# Fitting a helical minibinder to a STAS/SEC14 domain

The binding site on this STAS/SEC14 domain-containing protein from Hoeflea posed a mixed chemical problem. Its helices displayed aromatic and aliphatic side chains among charged and polar ones, so a binder had to cover oily surface without stranding polar groups away from water.

Target sequence: MITVLEGYPDDVLAVSFTGTVTANDYETVLVPETSRRVDQHGSIRLLCQMGPEFEAMAPGAMWSDTKLGLSRWSDFERLAFVSDVVWLRDAIMIFAPVLHYPVRTFANAELAQARAWVLEGK

Starting minibinder, 77 residues: NEEIRLAIREARRSFLALLRKVLEDDDDDDDEELKEAVIELYYDVAKLVPAVRRGDPERVRRIARSMVSTSRRVLSQ

The two are predicted to dock like this:
């Protein structure tokens, strides 16, 4: 499941991943919410929370994630990744240099810091 | 830990090459080989990270080579 988090400006998309995240979750939530905000603002910042209720990404979601990231390659300004899952945070940081925009990882207890960072300069 | 650092660089390069191939696709989502290669790389990342944390250069290099092989398979088509 993908849920849009409240309390962020419209040009900041904050989401929470719970349970098994599927291609349908991307197609019905993440893709439309990304597209609407990019169309209105030109570029956006992303906060993605994978907390203790996150279980897995289905293979279809892996493909959907790749297509979204490539179709919007120039449309993201920052990515904050919020999770206590250490190997996920390490995976993000190992592959972050592939991306042309800043990526940071935060623990779940640091959600306020992640929010402050994605809002920096706004 | 130069061996691990070099293997990670190779893995990143292979990941980028595969991403370029996905971009060059003419929006024909029927390419099941490309989709399977992307999914395989996600699983390889899940294996790579624990090997890096353990400081196991042989395993890191093996996984990075698998990622290279995966991307080469679809780039040759």
């Amino acid at each position: 499941m993908i849920t849009v988090l409240e309390g962020y400006p419209d040009d900041v998309l904050a989401v929470s991943f719970t349970g098994t995240v599927t291609a349908n979750d991307y197609e019905t939530v993440l893709v439309p919410e990304t597209s609407r905000r990019v169309d209105q603002h030109g570029s956006i910042r992303l906060l993605c929370q994978m907390g203790p209720e996150f279980e897995a990404m289905a293979p279809g979601a892996m493909w959907s994630d790749t297509k979204l990231g490539l179709s919007r390659w120039s449309d993201f300004e920052r990515l904050a990744f919020v999770s206590d899952v250490v190997w996920l945070r390490d995976a993000i940081m190992i592959f972050a240099p592939v991306l042309h925009y800043p990526v940071r990882t935060f623990a779940n207890a640091e959600l306020a810091q992640a929010r402050a960072w994605v809002l920096e300069g706004k | 830990n130069e061996e691990i650092r070099l293997a990670i660089r190779e893995a990143r390069r292979s990941f980028l090459a595969l991403l370029r191939k996905v971009l060059e696709d003419d929006d024909d989502d029927d390419d099941e080989e490309l989709k399977e290669a992307v999914i395989e790389l996600y699983y390889d990342v899940a294996k790579l990270v624990p090997a890096v944390r353990r400081g196991d250069p042989e395993r890191v290099r093996r996984i990075a080579r698998s990622m290279v092989s995966t991307s080469r398979r679809v780039l040759s088509q």

Every structure and binding outcome here was computed rather than measured.

The binder's first helix lay against target Leu70, Phe95 and Val98, its second reached from target Trp63 to Trp87, and its third touched target Phe95. A script chose the mutations. Each candidate was built from and compared with the reference, meaning the best design so far.

## The faces of the first and second helices

Leucine 16 to isoleucine, tyrosine 42 to leucine and valine 45 to phenylalanine gave a far worse predicted binder. In the reference, binder Leu16 touched target Val98, binder Val45 touched target Phe95, and binder Tyr42 hydrogen-bonded to target Met62, Asp65 and Thr66. The candidate could not be placed reliably on the target, and no single mutation could be blamed.

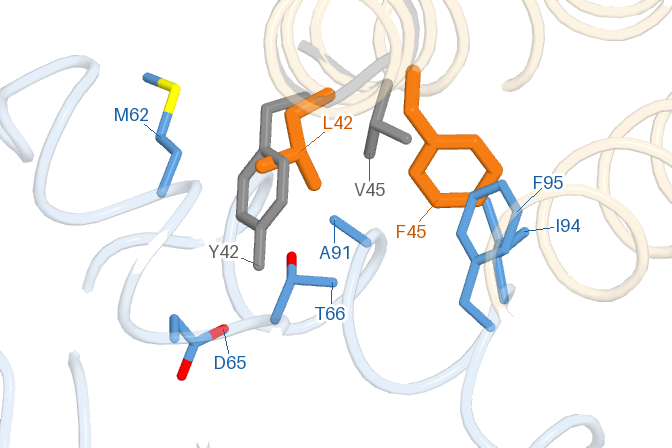
Valine 45 to phenylalanine and tyrosine 42 to leucine, overlaid on the earlier pose, with old side chains gray, new ones orange, and target residues including Asp65, Thr66 and Phe95 blue. Here and below, any dashes link polar atoms that lie close in one sampled model; the text follows the consensus of the predictions, so the two can differ.

As for valine 22 to methionine, isoleucine 39 to arginine and alanine 46 to lysine, predicted binding suffered badly. The original residues had made nonpolar contacts: Val22 with target Trp63 and Leu70, Ile39 with target Pro59 and Met62, and Ala46 with target Trp87. No dependable complex emerged, perhaps because of the added bulk, the added charge or both.

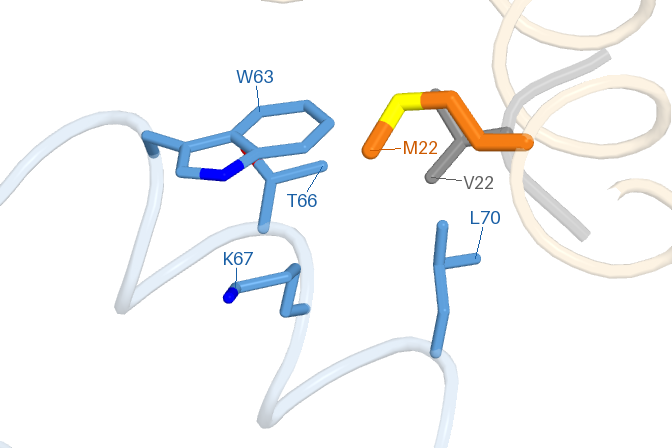
Valine 22 to methionine, overlaid on the earlier pose near target Trp63 and Leu70.

Here is what lysine 35 to tyrosine, tyrosine 43 to tryptophan and alanine 46 to glutamate did: they sharply lowered predicted affinity. These binder positions had rested on target Trp63, Met62 and Trp87, respectively. The candidate's placement was too uncertain to reveal new contacts.

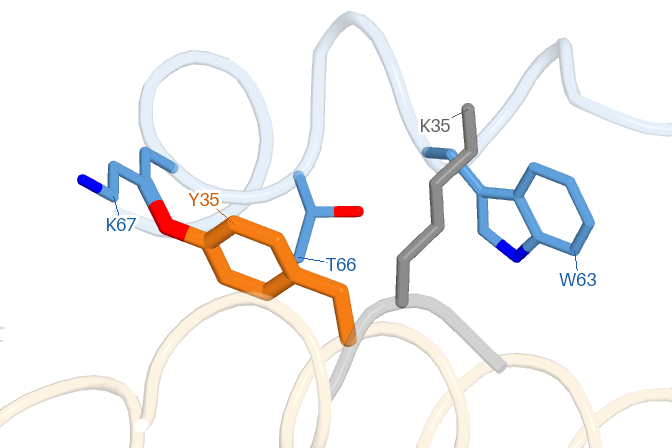
Lysine 35 to tyrosine beside target Trp63, Thr66 and Lys67.

With the mutation of lysine 35 to glutamine in place, the binder roughly matched the reference in predicted binding and was not adopted. Glutamine lay against target Trp63 as lysine had, suggesting that the positive charge contributed little.

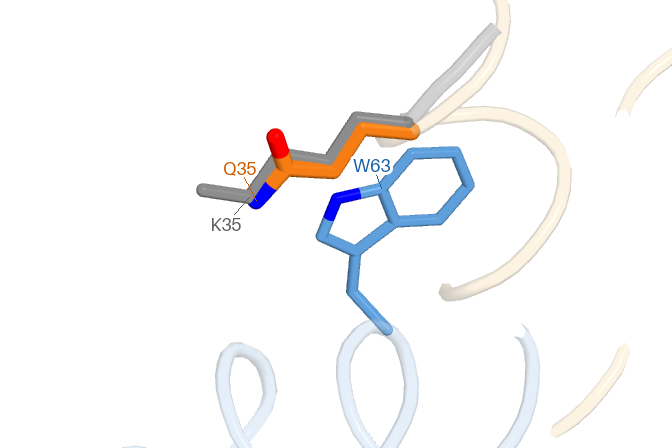
Lysine 35 to glutamine beside target Trp63.

Lysine 35 to tyrosine, on its own, yielded a binder predicted to grip about as firmly as the reference. The ring kept the contact with target Trp63, touched target Gly60 and hydrogen-bonded to its backbone. An exposed hydrogen bond often merely replaces one with water, which may explain the tie. The reference stayed, and suspicion for the earlier loss involving this mutation shifted to binder positions 43 and 46.

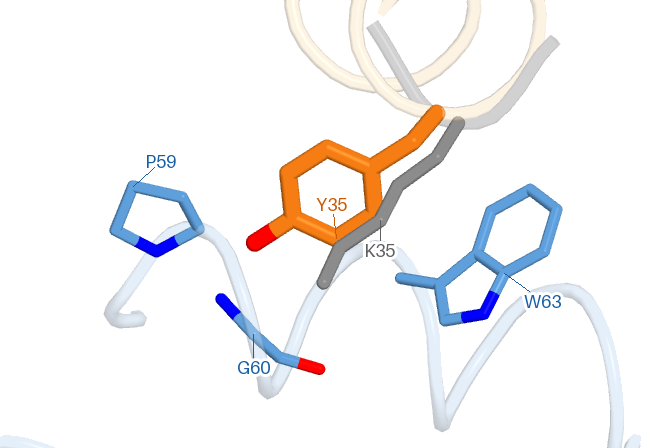
Lysine 35 to tyrosine with target Pro59, Gly60 and Trp63.

Tyrosine 42 to phenylalanine made a much worse binder in the prediction. Binder Tyr42 had leaned on target Met62 while hydrogen-bonding to its backbone and to target Asp65 and Thr66. Phenylalanine lacks only the hydroxyl, yet no convincing bound arrangement remained. That hydroxyl probably anchored the helix by satisfying polar groups that the ring shielded from water.

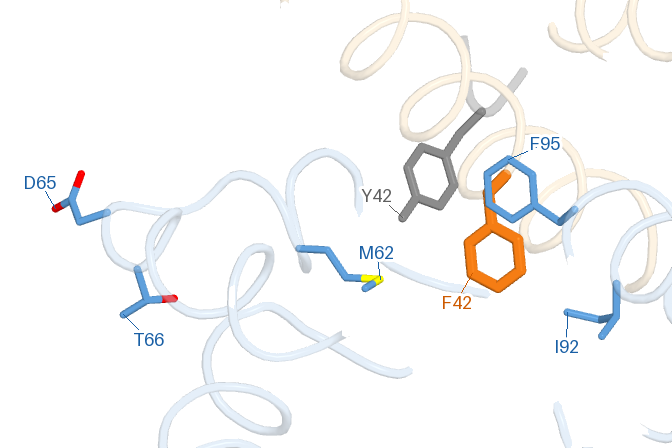
Tyrosine 42 to phenylalanine among target Met62, Asp65 and Thr66.

In the case of leucine 19 to glutamate, modelled binding suffered severely. Binder Leu19 had met target Leu70, whereas the candidate found no reliable position. A carboxylate is costly to strip of water, and a leucine neighbour would likely offer nothing in return.

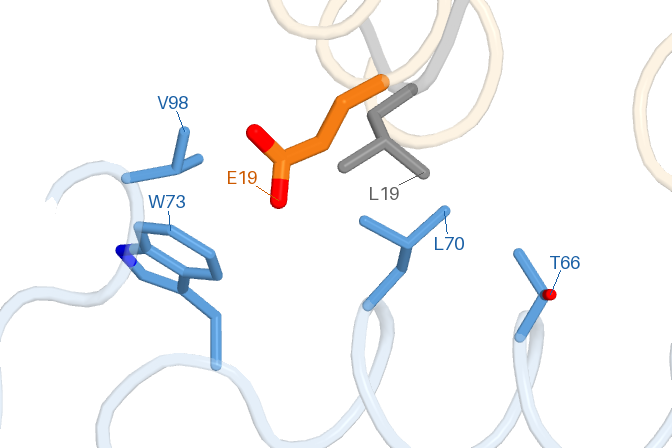
Leucine 19 to glutamate near target Leu70, Trp73 and Val98.

The effect of lysine 35 to alanine was to leave predicted affinity essentially unchanged, so the reference stood. Even alanine still touched target Trp63. With lysine, glutamine, tyrosine and alanine performing alike, the outer part of this side chain seemed to matter little.

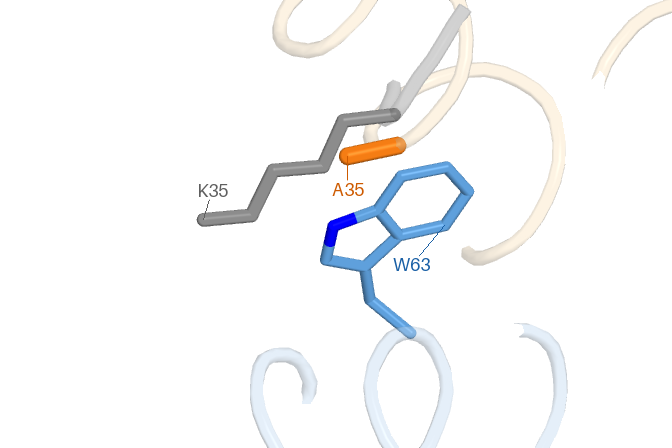
Lysine 35 to alanine beside target Trp63.

Carrying the mutation of alanine 46 to aspartate, the binder was predicted to fall far short of the reference. The methyl group of binder Ala46 had sat against target Trp87, and with aspartate the complex became uncertain. A snug nonpolar spot that rejected charge or bulk would explain this, and would also fit the earlier candidates with lysine or glutamate here.

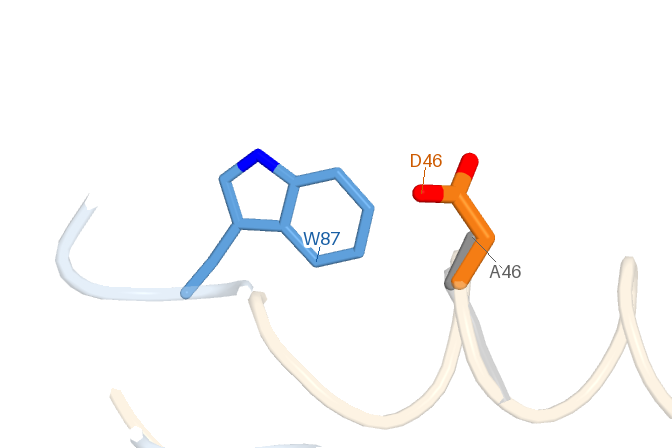
Alanine 46 to aspartate, overlaid on the earlier pose beside target Trp87.

## The connecting loop and its flanking helices

Aspartate 26 to methionine yielded a binder expected to hold the target more firmly than the reference. Asp26, in the loop after the binder's first helix, had no steady partner, but methionine reached target Lys67, Leu70 and Ser71. Its flexible, nonpolar chain plausibly extended the hydrophobic patch. Elsewhere, binder Val49 gained contact with target Asp90, while binder Ile39 lost target Met62. This candidate became the reference.

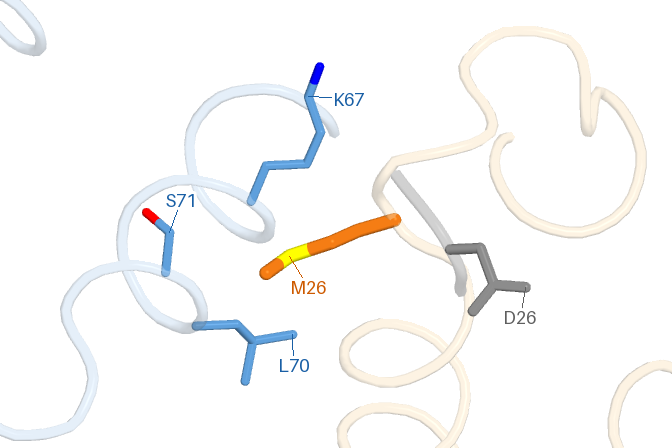
Aspartate 26 to methionine near target Lys67, Leu70 and Ser71, with the old binder overlaid on the new pose.

Leucine 23 to alanine, lysine 35 to glutamine and proline 50 to arginine produced a better predicted binder, and all were carried forward. Binder Ala23 only grazed target Leu70, which leucine had pressed against; Gln35 stayed on target Trp63; and Arg50 brushed target Trp87, where proline had made no lasting contact. Binder Ile39 regained target Met62, while binder Asp29 lost its salt bridge to target Lys67. Removing a proline may have steadied the second helix, but the gain could not be assigned to any one mutation.

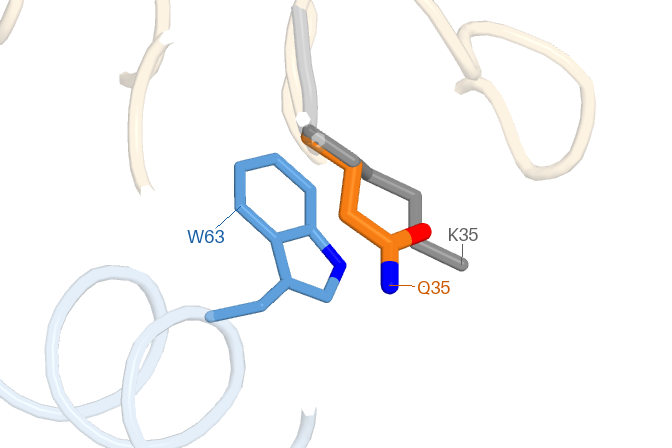
Lysine 35 to glutamine next to target Trp63.

## The patch around target Trp87

When it came to valine 49 to alanine, computed binding improved greatly, making this the new reference. The smaller residue kept valine's contacts with target Trp87, Asp90 and Ala91. Meanwhile, binder Val52 gained contact with target Ile94, and binder Arg12 with target Pro97. Trimming the branched side chain may have let the helices settle closer, and alanine also favors helical structure more than valine does.

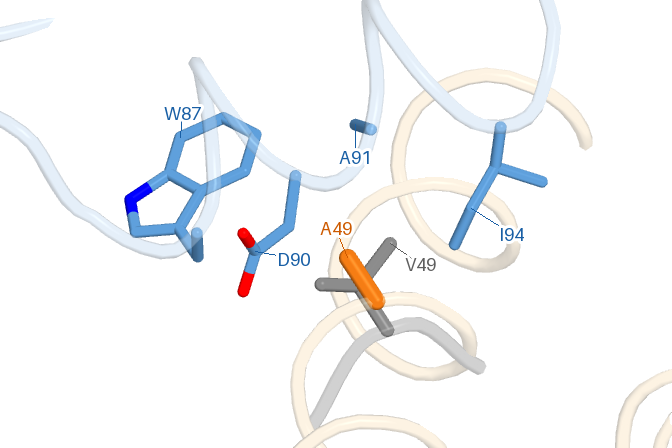
Valine 49 to alanine among target Trp87, Asp90, Ala91 and Ile94.

## The rim of the interface

What aspartate 31 to glutamine did was lower predicted affinity steeply. This binder loop residue had no persistent contact with the target, yet the candidate lacked a trustworthy bound structure. The contacts did not explain the loss.

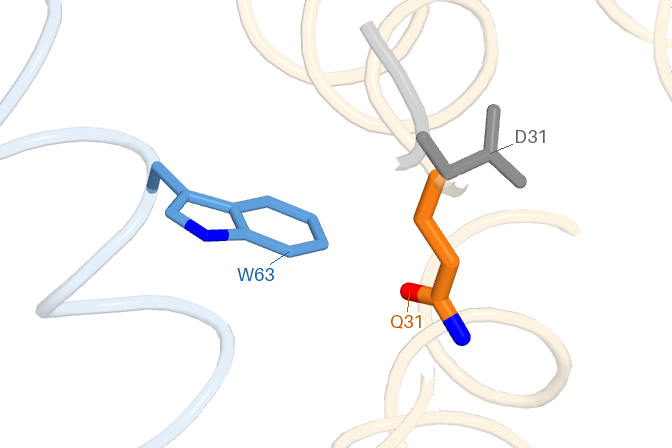
Aspartate 31 to glutamine, overlaid on the earlier pose with target Trp63.

After the mutation of isoleucine 8 to valine, the binder was modelled as about equal to the reference, which was retained. Both side chains merely skimmed target Ile94 from the first helix, so little was probably at stake. Binder Arg12 lost contact with target Pro97 at no evident cost.

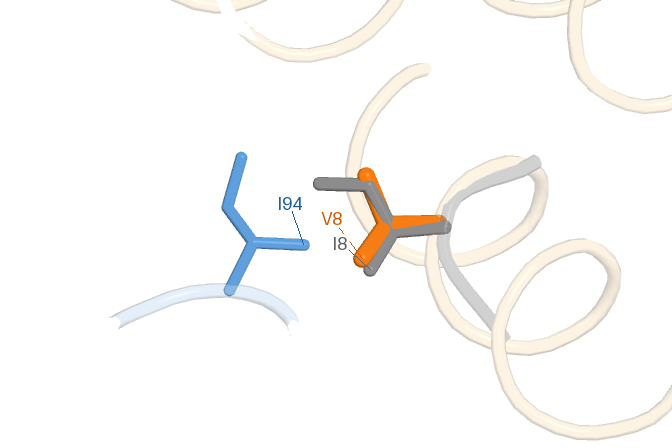
Isoleucine 8 to valine near target Ile94.

Leucine 6 to arginine, leucine 16 to arginine and aspartate 28 to glutamate yielded a predicted grip about as firm as the reference's, and were not kept. Binder positions 6 and 28 had no steady target contact before or after. Binder Arg16 lay against target Val98, which leucine had only grazed in this reference. Arginine's hydrocarbon stem could presumably cover that edge while its charge stayed in water.

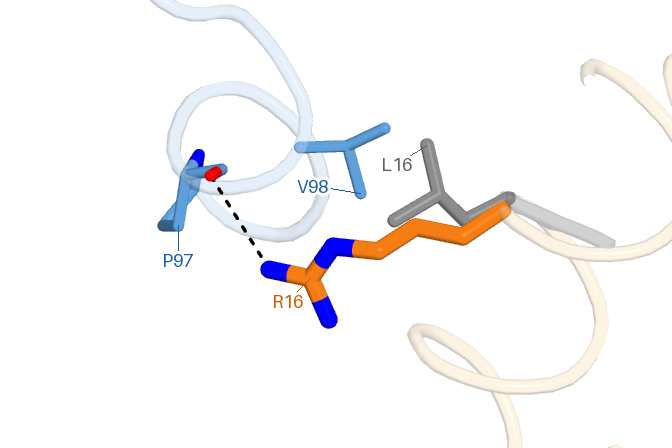
Leucine 16 to arginine beside target Pro97 and Val98.

## The surface around target Phe95 and Asp90

Phenylalanine 15 to tyrosine, leucine 19 to aspartate and arginine 53 to lysine made a far poorer predicted binder, with no credible placement. Binder Phe15 had covered target Phe95 and Val98, Leu19 had met target Leu70, and Arg53 had touched target Val86 and formed a salt bridge with target Asp90. The acid at position 19 was a natural suspect after the glutamate result, though it was not tested alone.

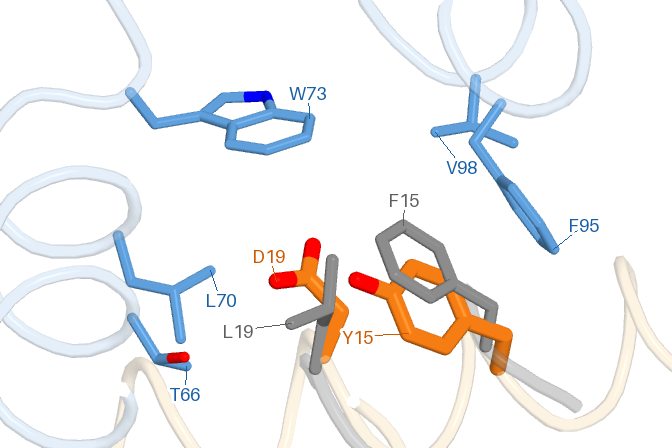
Phenylalanine 15 to tyrosine and leucine 19 to aspartate, overlaid on the earlier pose near target Leu70, Phe95 and Val98.

For phenylalanine 15 to tyrosine, aspartate 29 to tyrosine and alanine 49 to tyrosine, predicted binding suffered heavily. Binder Tyr15 kept target Phe95 but lost Val98. Binder Asp29, whose salt bridge to target Lys67 was present again in the reference, gave way to a glancing tyrosine contact. Binder Tyr49 kept target Trp87 and Asp90 but exchanged Ala91 for Ile94.

Further away, binder Arg12 lost target Val98, binder Met26 lost target Lys67, and binder Tyr42 lost its hydrogen bond to the target Met62 backbone. Such scattered losses suggested that the combined bulk had shifted the whole binder.

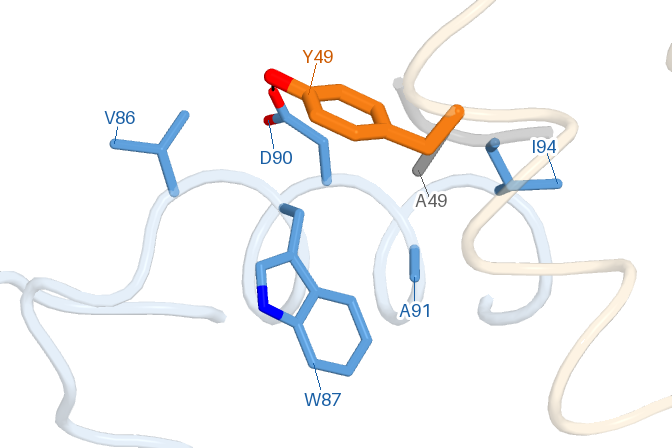
Alanine 49 to tyrosine among target Trp87, Asp90, Ala91 and Ile94.

## The whole interface

The best design overall was the candidate that introduced valine 49 to alanine. It also carried leucine 23 to alanine, aspartate 26 to methionine, lysine 35 to glutamine and proline 50 to arginine. Its interface was confidently modelled, and its predicted binding was far better than at the start.

Final sequence: NEEIRLAIREARRSFLALLRKVAEDMDDDDDEELQEAVIELYYDVAKLARAVRRGDPERVRRIARSMVSTSRRVLSQ

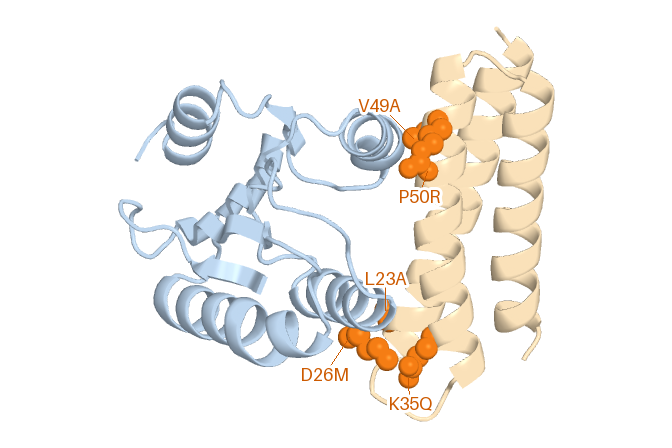
The final complex, with the target pale blue, the binder pale orange and side chains that differ from the start as orange spheres.

The predictions favored a largely nonpolar face with a polar anchor. That meant tyrosine at binder position 42, hydrogen-bonded to target Asp65, Thr66 and the Met62 backbone, and hydrophobic side chains at binder positions 19 and 26 around target Leu70. Opposite target Trp87, they favored small residues, with alanine best among those tried at binder positions 46 and 49. Binder Phe15 and Val45 on target Phe95, and the salt bridges from binder Asp29 and Arg53, belonged to the favored interface but were never tested singly.

Binder position 35 tolerated varied side chains, and positions 8 and 16 allowed some change. The predictions disfavored removing the hydroxyl of binder Tyr42, placing acids at positions 19 or 46, exchanging loop residue Asp31 for glutamine and, less certainly, crowding position 49 with a large ring.